Minibinder mutants against rice leucoanthocyanidin dioxygenase 2

The target was the Fe2OG dioxygenase domain of leucoanthocyanidin dioxygenase 2 from Oryza sativa subsp. japonica.

Target sequence: LLLQLKINYYPRCPRPDLAVGVEAHTDVSALSFILHNGVPGLQAHHAGTWVTARSEQGTIVVHVGDALEILTNGRYTSVLHRSLVSRDAVRVSWVVFCEP

Starting binder sequence: MTKIYSFEVEEGLSVTITLRENGSFSVEARAKSGPSPLLAAAIVAMKLVERYSKDEEDAELYKKMAKELFKDEELYKKYEEKIKEKLKEFFENQ

Structure prediction before any mutation:
Amino acid sequence: LLLQLKINYYPRCPRPDLAVGVEAHTDVSALSFILHNGVPGLQAHHAGTWVTARSEQGTIVVHVGDALEILTNGRYTSVLHRSLVSRDAVRVSWVVFCEP
Amino acid sequence: MTKIYSFEVEEGLSVTITLRENGSFSVEARAKSGPSPLLAAAIVAMKLVERYSKDEEDAELYKKMAKELFKDEELYKKYEEKIKEKLKEFFENQ
Repeated sequence: LLLQLKINYYPRCPRPDLAVGVEAHTDVSALSFILHNGVPGLQAHHAGTWVTARSEQGTIVVHVGDALEILTNGRYTSVLHRSLVSRDAVRVSWVVFCEP
Repeated sequence: MTKIYSFEVEEGLSVTITLRENGSFSVEARAKSGPSPLLAAAIVAMKLVERYSKDEEDAELYKKMAKELFKDEELYKKYEEKIKEKLKEFFENQ
């Protein structure tokens, strides 16, 4: 069993409207579990628009990745997502990647 | 530009650092077994915060990460020593 964890750190940005923390992408994992420090900035692309994930304390965001899309023959589709920066706060996320 | 640095903490436990021009970074740890990727990634991330940030919110992040890591002090000390050695090369080449 391969275990992967990624910690992402995004410092404050004076012009967050001009910057993207991490460009849009999908994860190659089967599932990605995303924990956060309560600062909003994770967006998923849904129906032609970017929707910001809720960032309430104690919530976990779950994304379908490329492997699960492939394994399910498209029944579950991989989530296109990106990370934004914030002017007023450091944003931190912890991602646990689960492989098939 | 973006700088990427990878190393093994021990056989079967690897860490990759990505440091971006906008000051953001990512730490990715990979292992075949055990809980060690979390601890390794957290220690590396704390060392990077310590080196590159002096922000008060970074201090809060550091404390939160420390609460999660320091429950197993023997394991923490083992990985901290190995990681400090590996990071010395990275910091010296900046």

All structures and binding effects described here were predicted by computation, and none was measured in an experiment.

The first mutant carried Y79→F, in the binder's third helix, and its predicted affinity was about that of the starting design. Neither ring made steady contact with the target, so the lost hydroxyl probably had little to do at the interface. The starting design was kept.

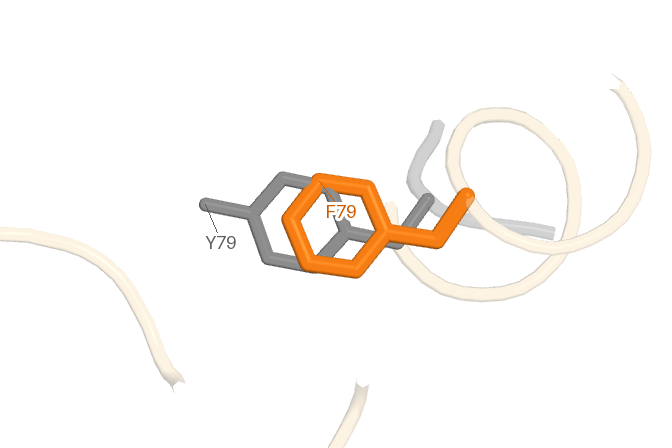
Y79→F, with the old side chain gray and the new one orange; target residues, blue in other close-ups, are too distant to appear. The close-ups each come from a single predicted structure, whose polar contacts are dashed; the description keeps to bonds found in a majority of the models.

A31→S in strand 3, L38→E in helix 1 and Y62→F in helix 2 together improved the modelled interface. Binder residue 31 kept its backbone hydrogen bond with target L3, while E38 only grazed target L5, against which the leucine had packed. Y62 had lacked a steady partner, but F62 nestled against target I7, V92 and W94. Removing the hydroxyl plausibly suited this hydrophobic patch, although no mutation was tested separately. This became the best design so far.

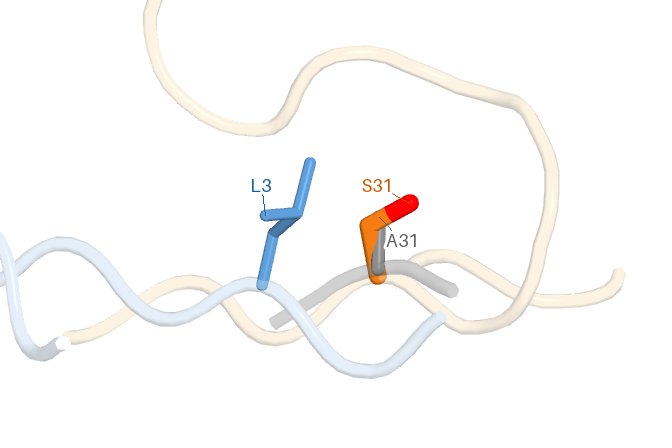
A31→S beside target L3.

F25→W and S26→N, neighbours in strand 3, were predicted to be harmless but brought no gain, and were dropped. Tryptophan, like phenylalanine, lay against target Y9 and paired with its backbone. Asparagine touched target K6 and N8 but lacked the serine's hydrogen bond to N8.

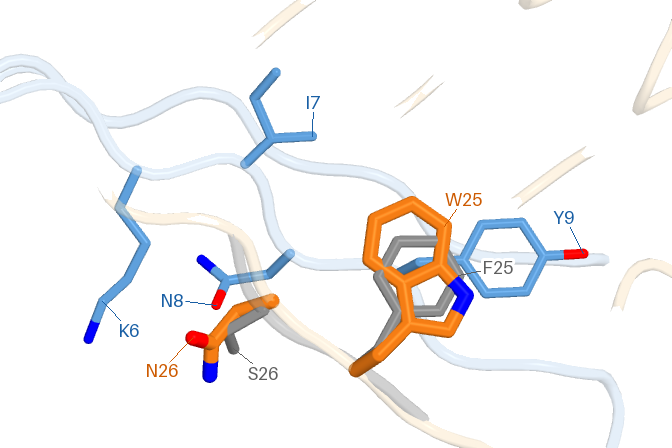
F25→W and S26→N with target K6, I7, N8 and Y9.

With R30→Y in strand 3 and A45→I in helix 1, predicted affinity was lower than for the best design so far. Binder residue 30 moved from target Q4 to L2. I45 still touched target I7, but the binder's A41 no longer did. The bulkier isoleucine may have crowded the helix, or the lost Q4 contact may have mattered.

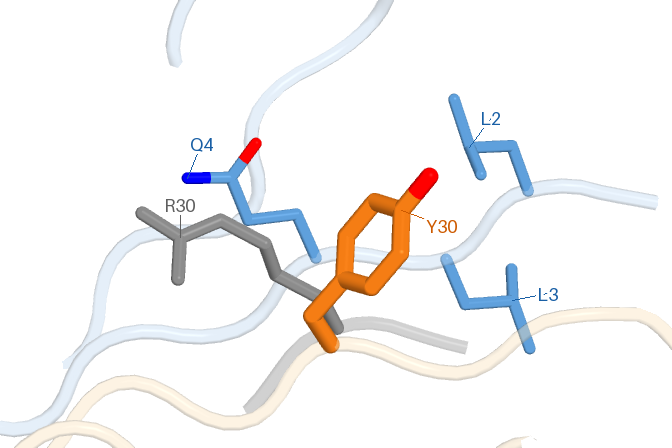
R30→Y with target L2, L3 and Q4.

S24→F and S31→L, at opposite ends of strand 3, were expected to hurt badly. F24 reached beyond target Y10 to P11, G21 and V85, and L31 kept the backbone bond with target L3. However, the hydrogen bonds from binder S26 to target N8 and from binder S33 to target L1 disappeared. Bulk at one or both ends may have unsettled the strand despite the added contacts.

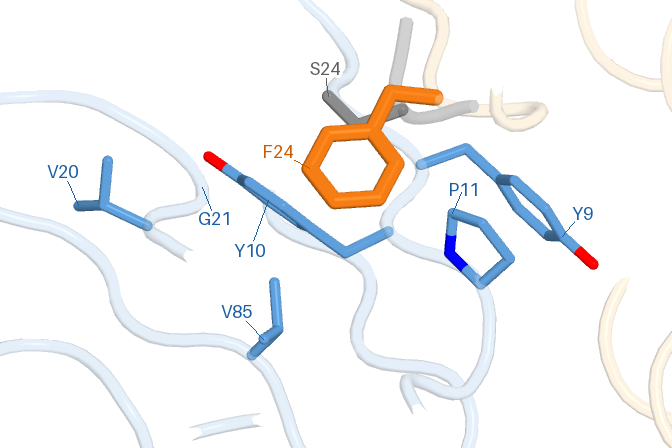
S24→F among target Y9, Y10, P11, V20, G21 and V85.

The next mutant combined R20→L in strand 2 with R30→N and S31→F in strand 3, and the modelled interface deteriorated. L20 removed a positive charge near target K6, and N30 hydrogen-bonded to target Q4, both seemingly favourable changes. F31, though, leaned on target L3 and L5 without the serine's backbone bond to L3, and binder S33 again lost target L1. A large residue at 31 thus seemed likely to fray the end of the strand pairing.

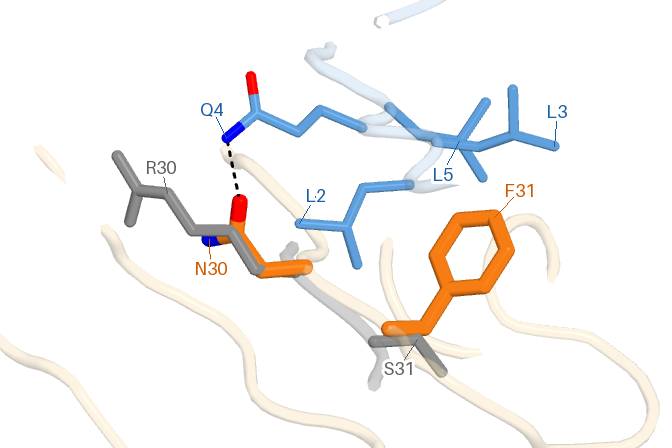
S31→F and R30→N along target L2, L3, Q4 and L5.

E28→V in strand 3 and E38→M in helix 1 left predicted affinity essentially unchanged and were not kept. Valine stayed against target K6 but could not form the glutamate's hydrogen bond to target Q4, which suggested that the bond was dispensable. Methionine, like the glutamate before it, only brushed target L5.

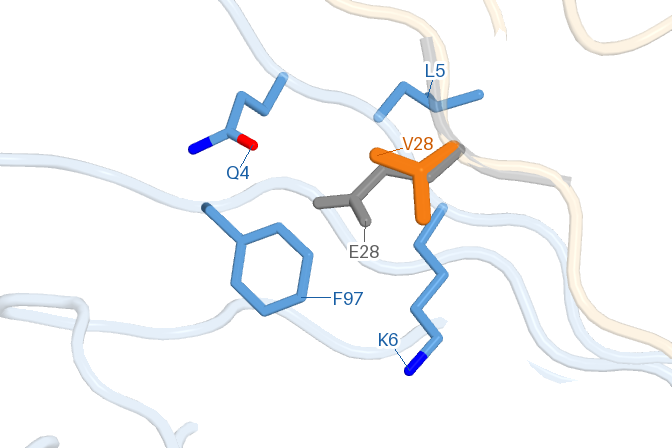
E28→V with target Q4, L5, K6 and F97.

R20→I in strand 2 and A66→F in helix 2 were predicted to be neutral and were set aside. I20 removed the like charge near target K6 and scarcely reached target G21. F66 added target I7 to the alanine's contact with W94. Meanwhile binder F62 lost target W94, and binder D55 lost its salt bridge to target R12, so gains and losses may have cancelled.

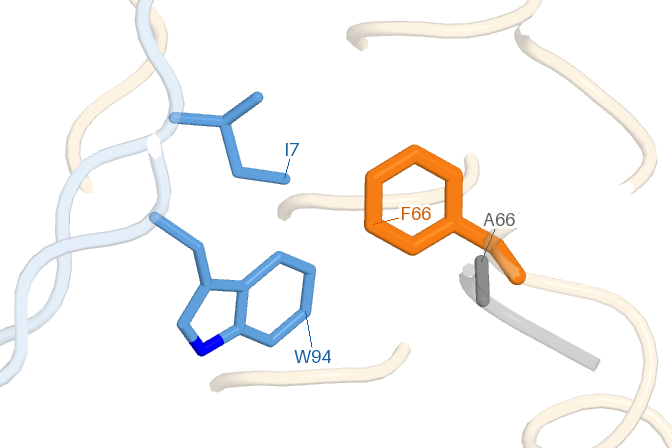
A66→F beside target I7 and W94.

V27→S alone, in the middle of strand 3, was expected to help slightly. The backbone bond with target I7, which needs no particular side chain, persisted. Elsewhere, binder S53 gained a hydrogen bond to target Y9 while binder S26 lost one to target N8. These contacts did not clearly explain the gain, but the mutant became the best design so far.

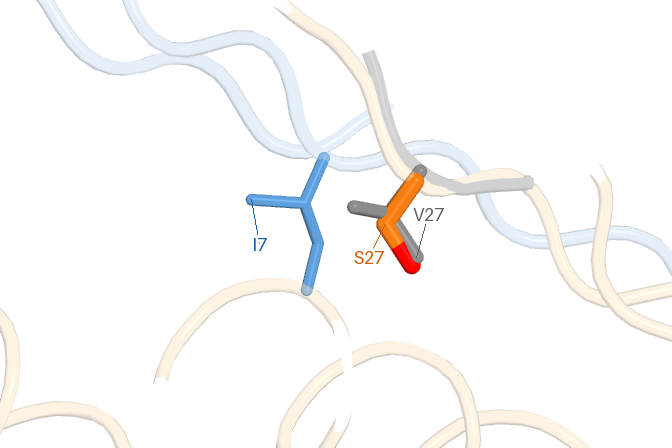
V27→S opposite target I7.

Predicted affinity fell sharply with S27→E and A29→I, both in strand 3. Their backbone bonds with target I7 and L5 survived, but E27 now pressed against I7. Binder N22 lost its hydrogen bond to target V20, and binder S26 came away from target K6. A charge beside a hydrophobic residue was a plausible cost, as was extra bulk at 29, and the two could not be separated.

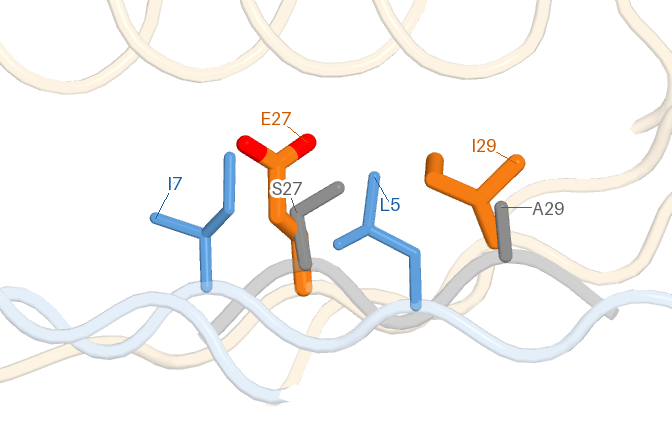
S27→E and A29→I with target L5 and I7.

S24→T with the reversion S27→V, also in strand 3, was predicted to be harmful. Threonine added target P11 and G21 to the serine's contact with Y10, and valine kept the backbone bond with target I7. Binder S53 lost its bond to target Y9, and binder R30 left target L2. Undoing the earlier small gain may have contributed, but the contacts gave no clear cause.

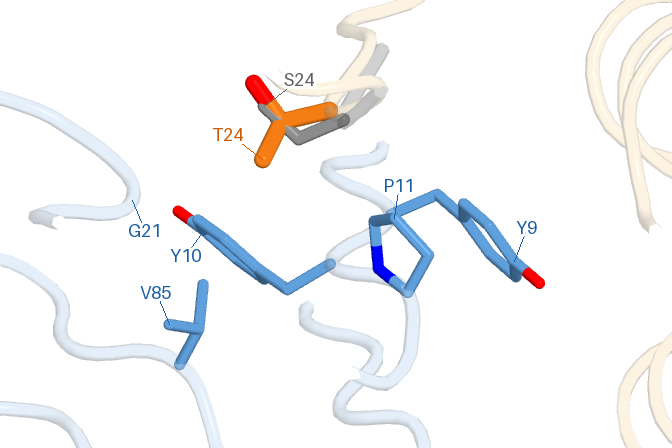
S24→T among target Y9, Y10, P11, G21 and V85.

When S24→T was paired instead with E28→L, further along the same strand, the modelled interface improved slightly. T24 again touched target Y10, P11 and G21. Leucine gave up the hydrogen bond to target Q4 but lay against both K6 and F97, where the lysine's aliphatic stem and the aromatic ring could suit a nonpolar partner. Binder R20 also no longer sat near target K6. Both mutations entered the best design so far.

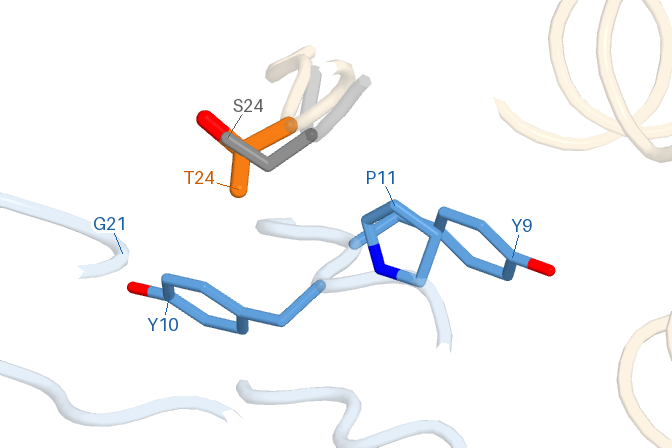
S24→T with target Y9, Y10, P11 and G21.

S27→V with F91→Y, in helix 3, made no appreciable difference to predicted affinity, and neither was retained. Binder residue 27 kept its backbone bond with target I7, and neither ring at 91 steadily touched the target. The backbone bond to target L1 passed from binder S33 to K32, apparently an even trade.

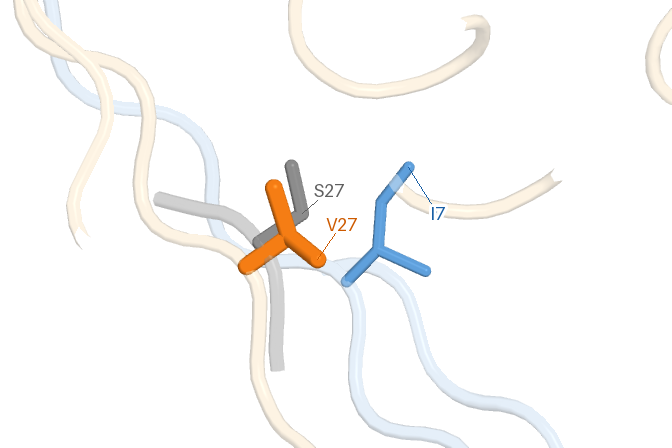
S27→V opposite target I7.

Combining S27→V with F70→I, in a binder loop, gave higher predicted affinity, and both were carried forward. The backbone bond with target I7 remained, and binder S26 regained its hydrogen bond to target N8, as it had in both earlier reversions without an overall gain. Residue 70 had no steady target partner before or after. An indirect effect through the binder's fold was possible, but the contacts left the result unexplained.

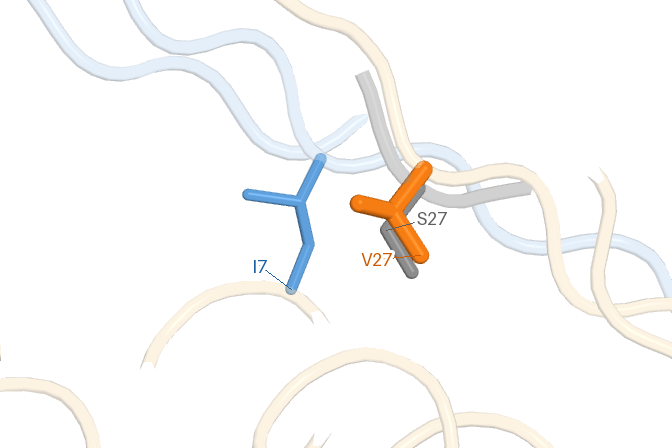
S27→V beside target I7.

T24→S in strand 3 and V49→A in helix 1 were expected neither to help nor to hurt, so the best design so far stood. The smaller side chains still reached target Y10 and Y9, respectively. A new hydrogen bond from binder S53 to target Y9 may have offset the lost salt bridge between binder D55 and target R12.

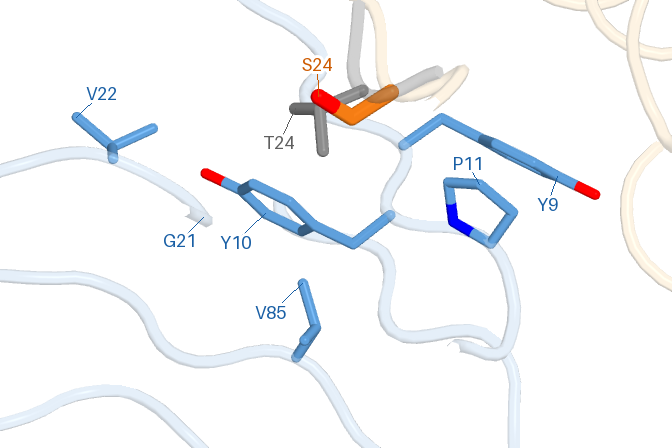
T24→S among target Y9, Y10, P11, G21, V22 and V85.

F91→Y on its own, in helix 3, was predicted to be slightly harmful. Neither residue made steady target contact, yet binder P37, D55 and M65 lost their contacts with target L3, R12 and V92, respectively. Any effect of the added hydroxyl was presumably indirect.

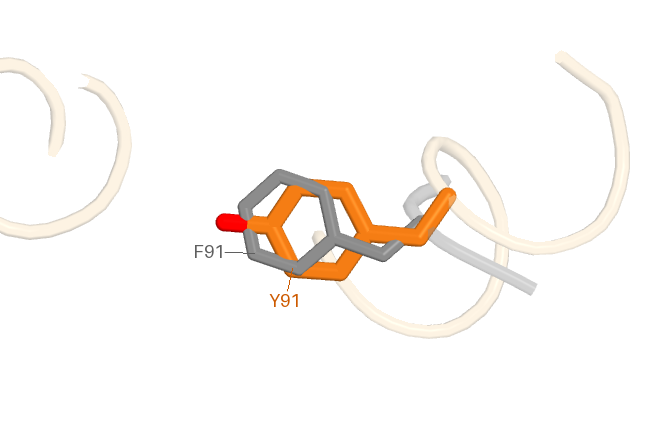
F91→Y, with no target residue near enough to be drawn.

The best design overall came from the mutant combining S27→V and F70→I. Relative to the start it carried S24→T, E28→L, A31→S, L38→E, Y62→F and F70→I, with position 27 back at valine. Its predicted affinity was far higher than that of the start, and its interface was modelled with confidence.

Final binder sequence: MTKIYSFEVEEGLSVTITLRENGTFSVLARSKSGPSPELAAAIVAMKLVERYSKDEEDAELFKKMAKELIKDEELYKKYEEKIKEKLKEFFENQ

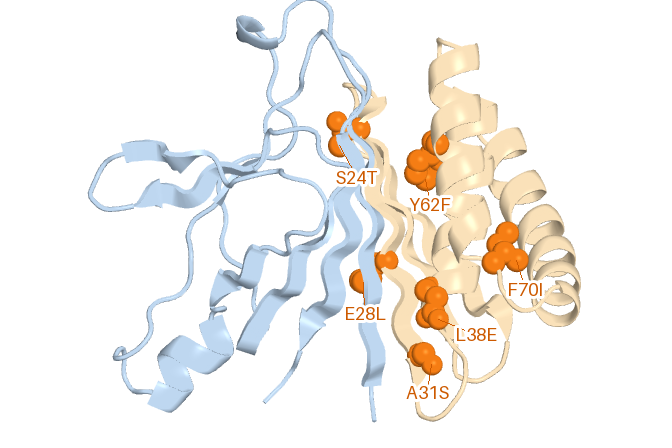
The final complex, with the target pale blue, the binder pale orange and the side chains that differ from the start as orange spheres.

The predictions favoured a binder that paired a strand with the target's first strand. Binder residues 25, 27, 29, 31 and 33 made backbone hydrogen bonds with target Y9, I7, L5, L3 and L1, respectively. Along this binder strand, the better designs had serine or threonine at 24, an aromatic ring at 25 against target Y9, serine at 26 beside target N8, and valine or serine at 27. Leucine at 28 covered target K6 and F97, arginine at 30 met target Q4, and residues 29 and 31 stayed small.

Around the strand, the favoured design placed alanines 41 and 45 against target I7, a modest nonpolar residue at 49 against target Y9, F62 and M65 on the hydrophobic surface around target V92, and aspartates 55 and 58 beside target R12. The predictions argued most consistently against bulk at binder position 31. They also cautioned against phenylalanine at 24, glutamate at 27, isoleucine at 29 or 45, and tyrosine at 30, although each of these was tried only alongside another mutation.